# Designing a minibinder for an actinomycete enzyme

The target was a catechol 2,3-dioxygenase-like lactoylglutathione lyase family enzyme from Actinomycetes.

Target sequence: MATWFSYEYSTDIAATRHFYGELVGLEQVWDTADDIAFVHDCVQLTFHRVDSVEQPDDWAHQPGWADGQLPDAPATRPVRSVSIALPPAAFRDAVARLRAAGVKTLRPEPFWVGYWSFVVQDPNRLTVELTDPNSPPP

Starting binder sequence: SYKKILELMGVNPNVVLYINYKEVETEDGIYQLQKAYDKKDDKAKFVLYKDGKKIKVYTLEELIKELQ

Predicted structure:
């Protein structure tokens, strides 16, 4: 049962279903006239259907997150993002599928930031971090 | 202890790794929690701010301990 909820917007439900259900590998829990939802572990990710979204110009732009410096002040305009922790095999498989699909990525390969990270853009311009916290450092 | 503030943000031990950024406004001020990579010791950190000023830096283990 989910105990943590993320609510996002989508203008392309079919692309969202493909991205999260097939490429990432999350369980879809419903798809209604108004929204589509996925669960993973204790997290539910819900996308509300909309005709348009404001265009963020700052996907993957989040100070300190990947740069290795602890910021003295919080981000003034934090990029909307979600983080999805996966078991090592699921992480590797999702990374392979996302790369094969040509999804926009922050870096071409998973990278180490105290855990293994792979940062992608979903069909809704949402920054999505896949993580593998259980594999050893490089 | 910042446990009560963290709980108001919806932070608990089971979801710490899913958190990139949370905030809550209280009578006492605006608190923000942000995940960042610290190259100095090669660890992910969770930085707690009050009214824009850093007041605590947690490792994953320390944050879980703060929450119990």
């Amino acid at each position: 049962m989910a105990t943590w909820f993320s609510y996002e917007y989508s203008t392309d439900i079919a692309a969202t279903r493909h991205f999260y259900g097939e490429l990432v590998g999350l369980e879809q829990v419903w798809d209604t006239a108004d929204d589509i939802a996925f669960v993973h572990d204790c997290v539910q990710l819900t996308f509300h259907r909309v005709d348009s979204v404001e265009q963020p110009d700052d996907w993957a732009h989040q100070p300190g997150w990947a740069d290795g410096q602890l910021p003295d002040a919080p981000a003034t305009r934090p990029v909307r993002s979600v983080s999805i922790a996966l078991p090592p095999a699921a992480f590797r498989d999702a990374v392979a599928r996302l790369r094969a699909a040509g999804v926009k990525t922050l870096r071409p390969e998973p990278f180490w930031v105290g855990y293994w990270s792979f940062v992608v853009q979903d069909p809704n311009r949402l920054t999505v971090e896949l993580t593998d916290p259980n594999s050893p450092p490089p | 202890s910042y446990k009560k503030i963290l709980e108001l943000m919806g932070v608990n031990p089971n979801v710490v790794l899913y958190i990139n950024y949370k905030e809550v406004e209280t009578e006492d001020g605006i608190y923000q929690l942000q995940k960042a990579y610290d190259k100095k010791d090669d660890k992910a950190k969770f930085v707690l701010y009050k009214d824009g000023k850093k007041i605590k830096v947690y490792t994953l283990e320390e944050l879980i301990k703060e929450l119990q």

All structures and effects on binding described here were predicted computationally, not measured at the bench.

## The binder's loop and central strands

The first mutant changed I to R at position 19, in a binder loop, and D to E at position 42, in strand 3. It was predicted to weaken binding, so the starting design remained the baseline, the best design so far. R19 traded contact with target W4 for a salt bridge to target E8, the longer E42 lost the hydrogen bond to target W112, and the binder shifted. Either replacement could have been responsible.

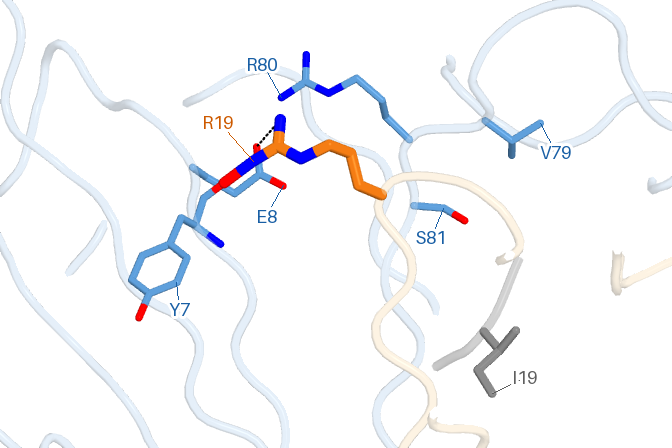
I to R at position 19, with the old binder overlaid on the new pose, the old side chain gray, the new one orange, and target residues including Y7, E8 and R80 blue. The close-ups each come from a single predicted structure, whose polar contacts are dashed; the discussion ignores those that don't recur across predictions.

Replacing Y with M at position 37, in strand 2, was predicted to be tolerated, leaving the baseline unchanged. Methionine kept contact with target G68 and V113 and reached W65, but lost G114 and the backbone hydrogen bonds to G64 and Q69. Gains and losses may have roughly cancelled.

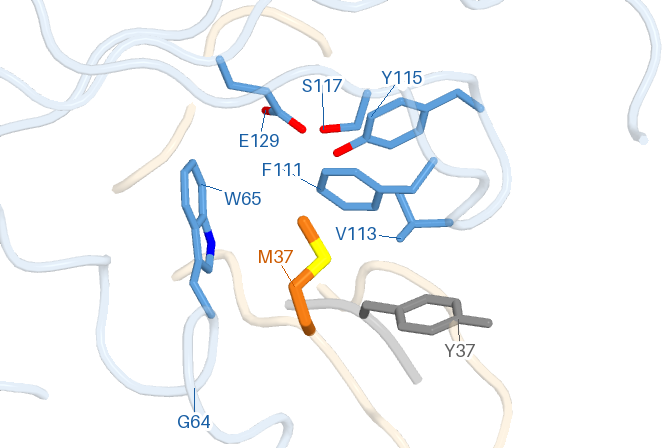
Y to M at position 37, near target G64, W65 and V113.

With D to S at position 38 and D to V at position 42, the modelled interface deteriorated. S38, in strand 2, still lay against target L70, while valine's nonpolar side chain could not keep the hydrogen bond to target W112. Both mutants lacking binder D42 had lost this bond, suggesting that it mattered, although neither isolated it.

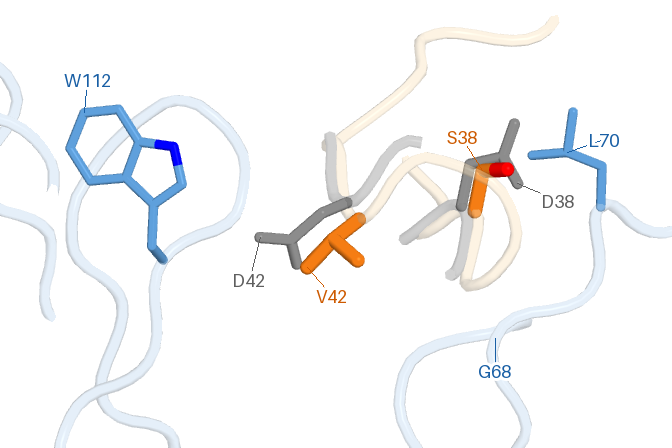
D to S at position 38 and D to V at position 42, near target G68, L70 and W112, with the old binder overlaid on the new pose.

## Around target P71 to A75 and S83

Y to F at position 49, in strand 3, was predicted to strengthen binding and became part of the baseline. Removing the hydroxyl cost a hydrogen bond to the backbone of target P71, but the ring now lay along the whole stretch from P71 to P74. Binder K54 took over hydrogen bonding to that backbone, and binder V47 also met target P71. A plain ring probably fitted this proline-rich surface better.

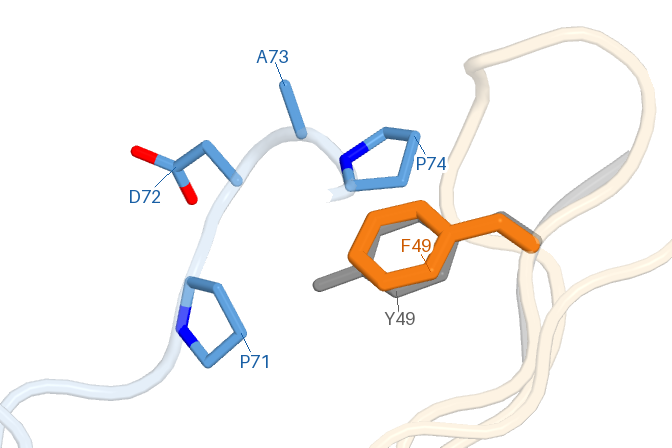
Y to F at position 49, beside target P71, D72, A73 and P74.

The next mutant combined Y to H at position 18, in the loop, with A to V at position 44, in strand 3. Predicted binding was about the same, and neither was kept. The smaller histidine gave up target W4, H40, D41 and C42, including a hydrogen bond to D41, but formed one to the backbone of target S83. V44 rested on target Y115, as alanine had.

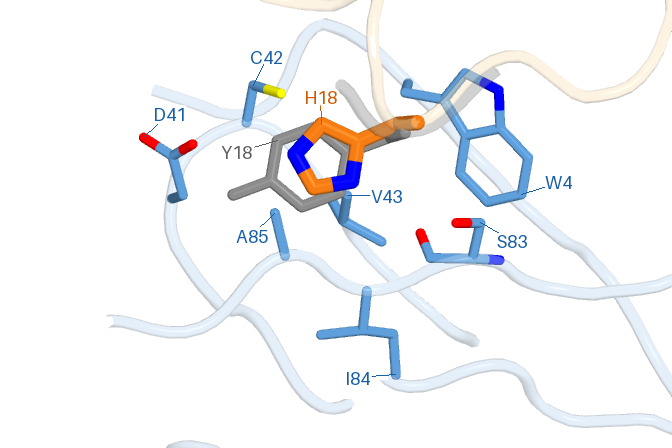
Y to H at position 18, near target D41, V43 and S83.

K to Y at position 22 and V to L at position 57, in strands 1 and 4, were together predicted to be damaging. Y22 lost lysine's faint contact with target W4. The longer L57 settled against target L70, but binder K45 lost its contact there, so leucine may simply have displaced a neighbour. The two effects could not be separated.

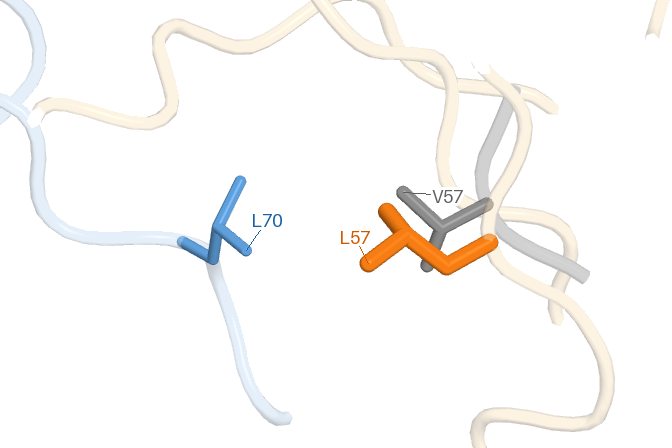
V to L at position 57, beside target L70.

Y to H at position 18 returned alongside Q to W at position 34, in strand 2. The modelled interface improved, and both joined F49 in the baseline. Where glutamine had only grazed target Q62, P71, P74 and A75, tryptophan pressed against them, reached V79 and hydrogen bonded to the backbone of A73. Binder Y21 gained contact with target P74 and a hydrogen bond to the backbone of A75, while binder H18 and the L17 backbone bonded to target S83.

Tryptophan's broad ring suits proline surfaces, and its NH can satisfy a backbone carbonyl. That made W34 the likelier contributor, but it was never tested alone.

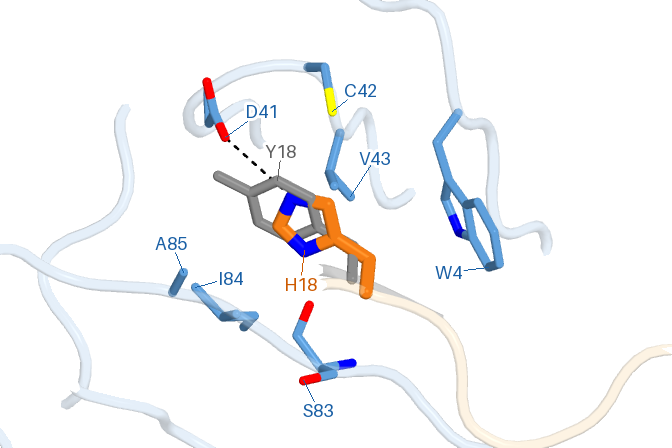
Y to H at position 18, near target V43, S83 and I84.

## The binder's framework and the interface rim

E to K at position 7, in helix 1, and T to V at position 26, in strand 1, were predicted to weaken binding greatly. Neither site had a stable target contact before or after. Even so, binder L17 lost its bond to target S83, and binder Y21 lost its new interactions with target P74 and A75, suggesting an effect transmitted through the binder's fold.

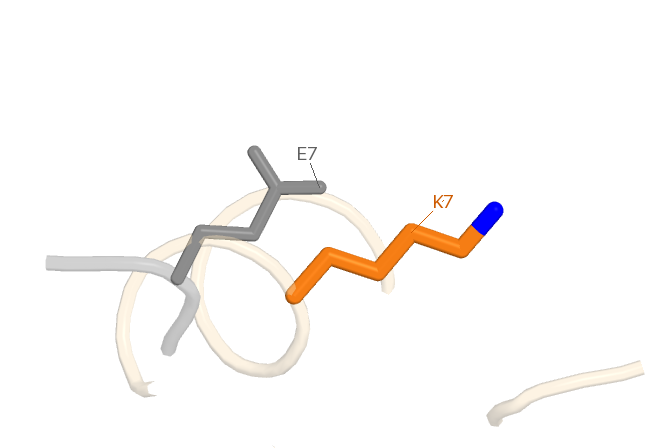
E to K at position 7, with no target residue close enough to draw.

When Y to F at position 2, near the binder's N terminus, accompanied T to V at position 26, the modelled interface deteriorated. Both sites stayed clear of the target. Binder W34 gained target P63, but the same L17 and Y21 interactions disappeared.

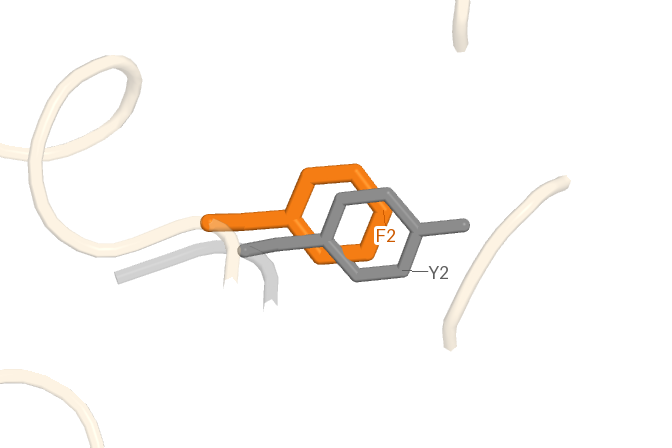
Y to F at position 2, with no target residue nearby.

K to E at position 4, in helix 1, was predicted to be damaging. Neither side chain engaged the target, and the contacts offered no explanation for the cost of this charge reversal.

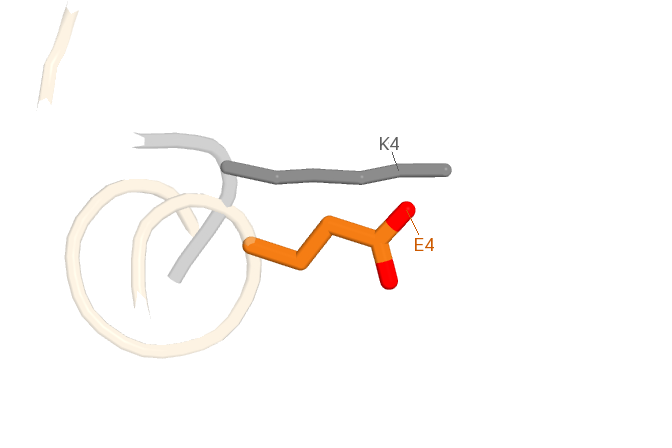
K to E at position 4, with no target residue in range.

A mutant carrying P to V at position 13, in a loop, and T to V at position 26 was predicted to weaken binding sharply. Neither position held the target directly. Binder H18 gained target W4 and binder N20 bonded to target S83, yet the L17 and Y21 interactions were lost again.

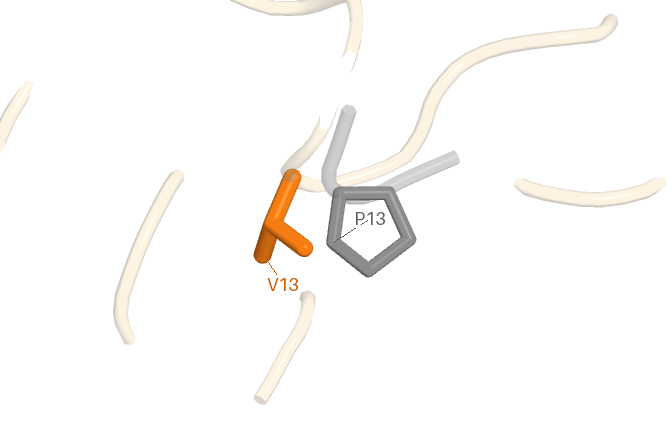
P to V at position 13, with no target residue nearby.

D to Y at position 42, with G to I at position 52 in a loop, was predicted to be severely damaging. In the baseline, D42 hydrogen bonded to target W112 and G52 skimmed target D72 and P74. The mutant could not be placed reliably on the target, so its contacts were unknown. Added bulk at either site, or the loss of glycine's backbone freedom, might have been responsible.

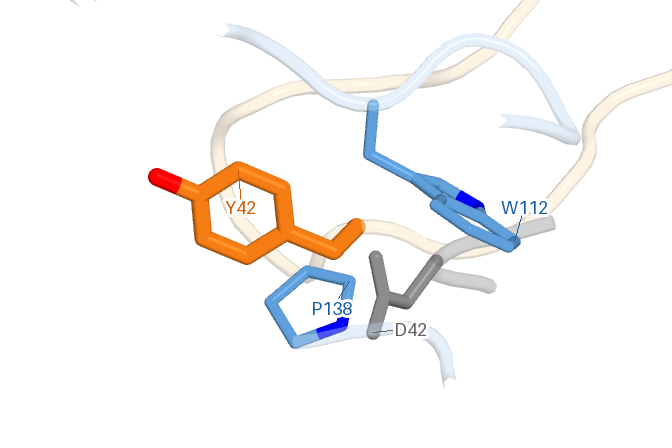
D to Y at position 42, near target W112 and P138.

On its own, P to V at position 13 was predicted to weaken binding. The site still made no lasting target contact, but binder L17 lost its bond to target S83, and binder Y21 its grip on target P74 and bond to A75. Proline restricts the backbone and may have helped to position the loop that followed.

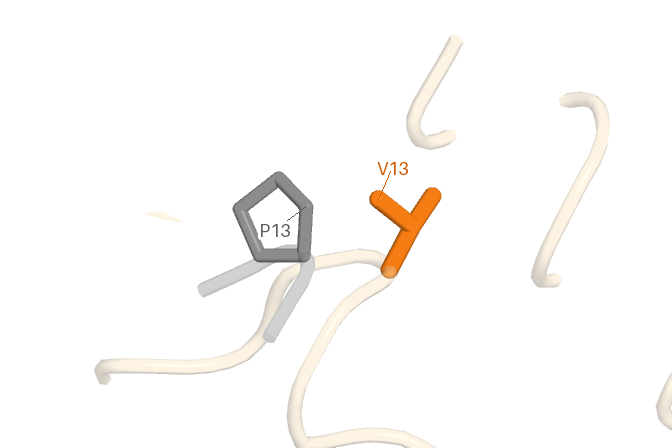
P to V at position 13, with no target residue close enough to show.

T to V at position 26, also tested alone, made the modelled interface deteriorate greatly. Neither residue engaged the target, but the Y21 interactions vanished, as did the bond from binder W34 to target A73. Valine resembles threonine in shape but lacks its hydroxyl, which may have supported the binder's own structure. This replacement could have accounted for the losses in the earlier pairs containing it, although the milder loss alongside F2 remained unexplained.

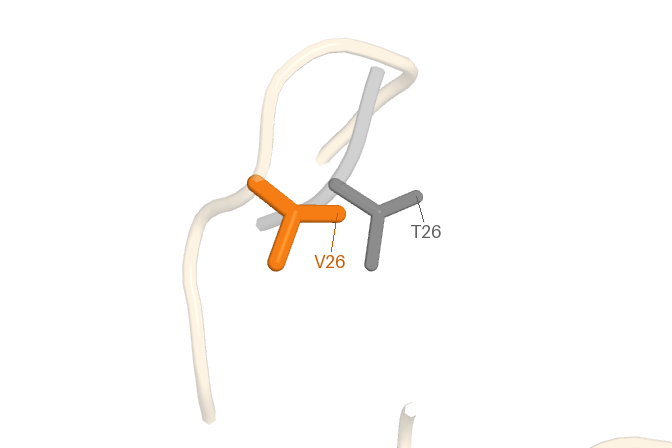
T to V at position 26, with no target residue in range.

## The strands facing target L70 and V113

D to L at position 38 and G to L at position 52 were predicted to weaken binding substantially. Binder D38 had rested against target L70, and G52 had lain near target D72 and P74, but the mutant gave no trustworthy arrangement for comparison. Both mutants with a bulky residue at position 52 behaved this way, which hinted at a need for glycine without isolating it.

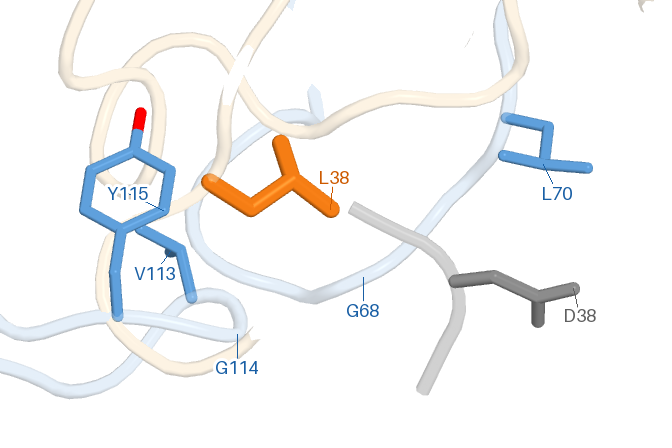
D to L at position 38, near target G68, L70 and V113, with the mutant overlaid on the earlier design's pose.

Combining Y to M at position 37 with F to Y at position 49 was predicted to be highly damaging. M37 kept target V113 but exchanged G68 and G114 for W65 and R107. Y49 regained its hydrogen bond to the backbone of target P71 while covering less of that loop, and the binder's L17 and Y21 interactions went missing. Undoing the earlier gain probably contributed, and methionine, though tolerated in the starting design, need not have been harmless here.

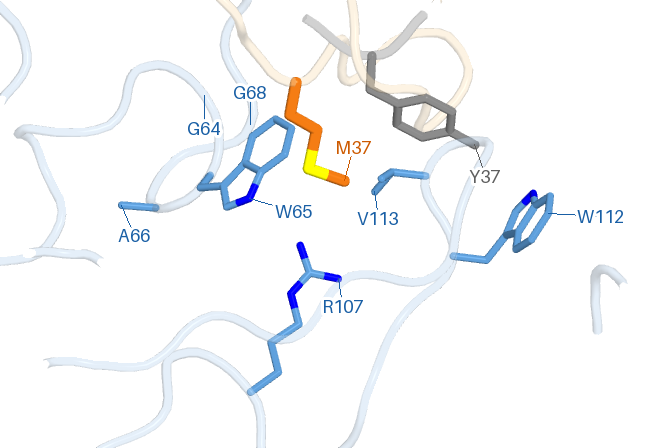
Y to M at position 37, near target W65, G68, R107 and V113.

After Y to F at position 37, the modelled interface deteriorated. Phenylalanine kept target V113, left G68 and G114 for W65, F111 and V119, and made a backbone hydrogen bond with G64. Meanwhile, the binder's L17 and Y21 interactions were lost. The more hydrophobic ring may have found a new local fit at the expense of the wider interface, so the replacement favored at position 49 did not transfer to this site.

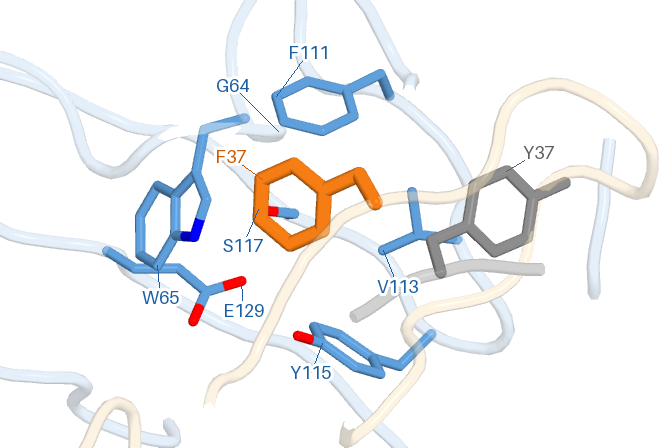
Y to F at position 37, near target G64, W65, F111 and V113.

K to Y at position 43 and K to V at position 45, both in strand 3, were predicted to weaken binding greatly. Y43 lay against target V113 and G114, where lysine had only brushed G114, but the short V45 nearly lost target L70. Binder K35 no longer leaned on target Y115, nor binder Y37 on target G114. Crowding by the ring or lost reach at position 45 could each have contributed.

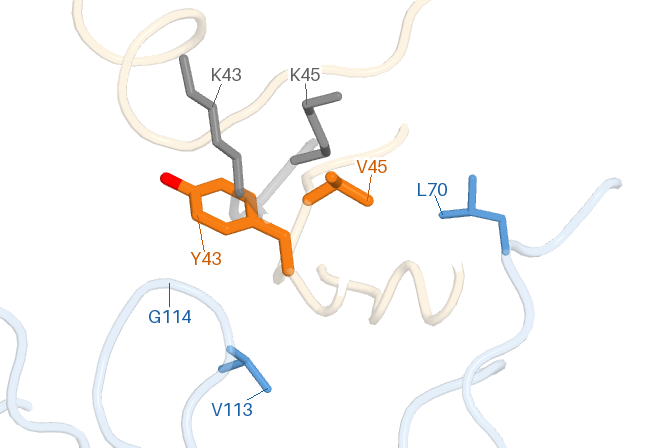
K to Y at position 43 and K to V at position 45, near target L70, V113 and G114.

## The whole interface

The best design carried Y to H at position 18, Q to W at position 34 and Y to F at position 49. Together they were predicted to strengthen binding greatly over the start, and the interface was modelled with confidence.

Final binder sequence: SYKKILELMGVNPNVVLHINYKEVETEDGIYQLWKAYDKKDDKAKFVLFKDGKKIKVYTLEELIKELQ

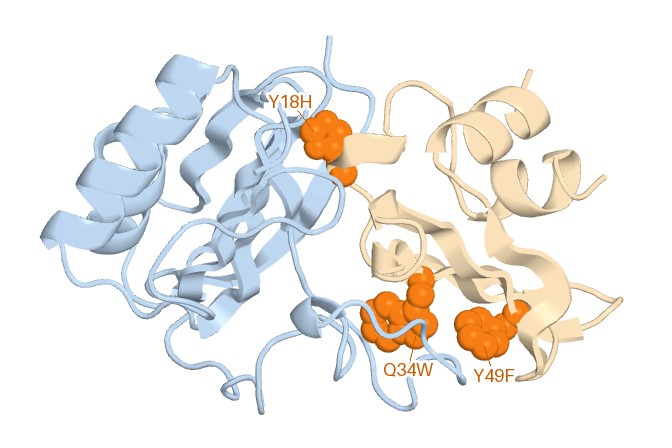
The final complex, with the target pale blue, the binder pale orange and the side chains that differ from the start as orange spheres.

The predictions favored aromatic cover for the target's loop from P71 to A75, supplied by binder W34, Y21 and F49, with no hydroxyl at position 49. They also favored hydrogen bonds to target S83 from binder H18 and the L17 backbone, although tyrosine seemed comparable at position 18. Elsewhere, the best design kept binder Y37 against target G68, V113 and G114, a positive K35 paired with target E129, a short acidic D42 bonded to target W112, and a long K45 reaching target L70. Of those binder positions, only 37 was tested alone.

The predictions argued against phenylalanine at binder position 37 and, less certainly, against replacing D42 or adding bulk at G52. They also favored keeping binder K4, P13 and especially T26: none held the target directly, yet a single replacement at each was predicted to weaken binding.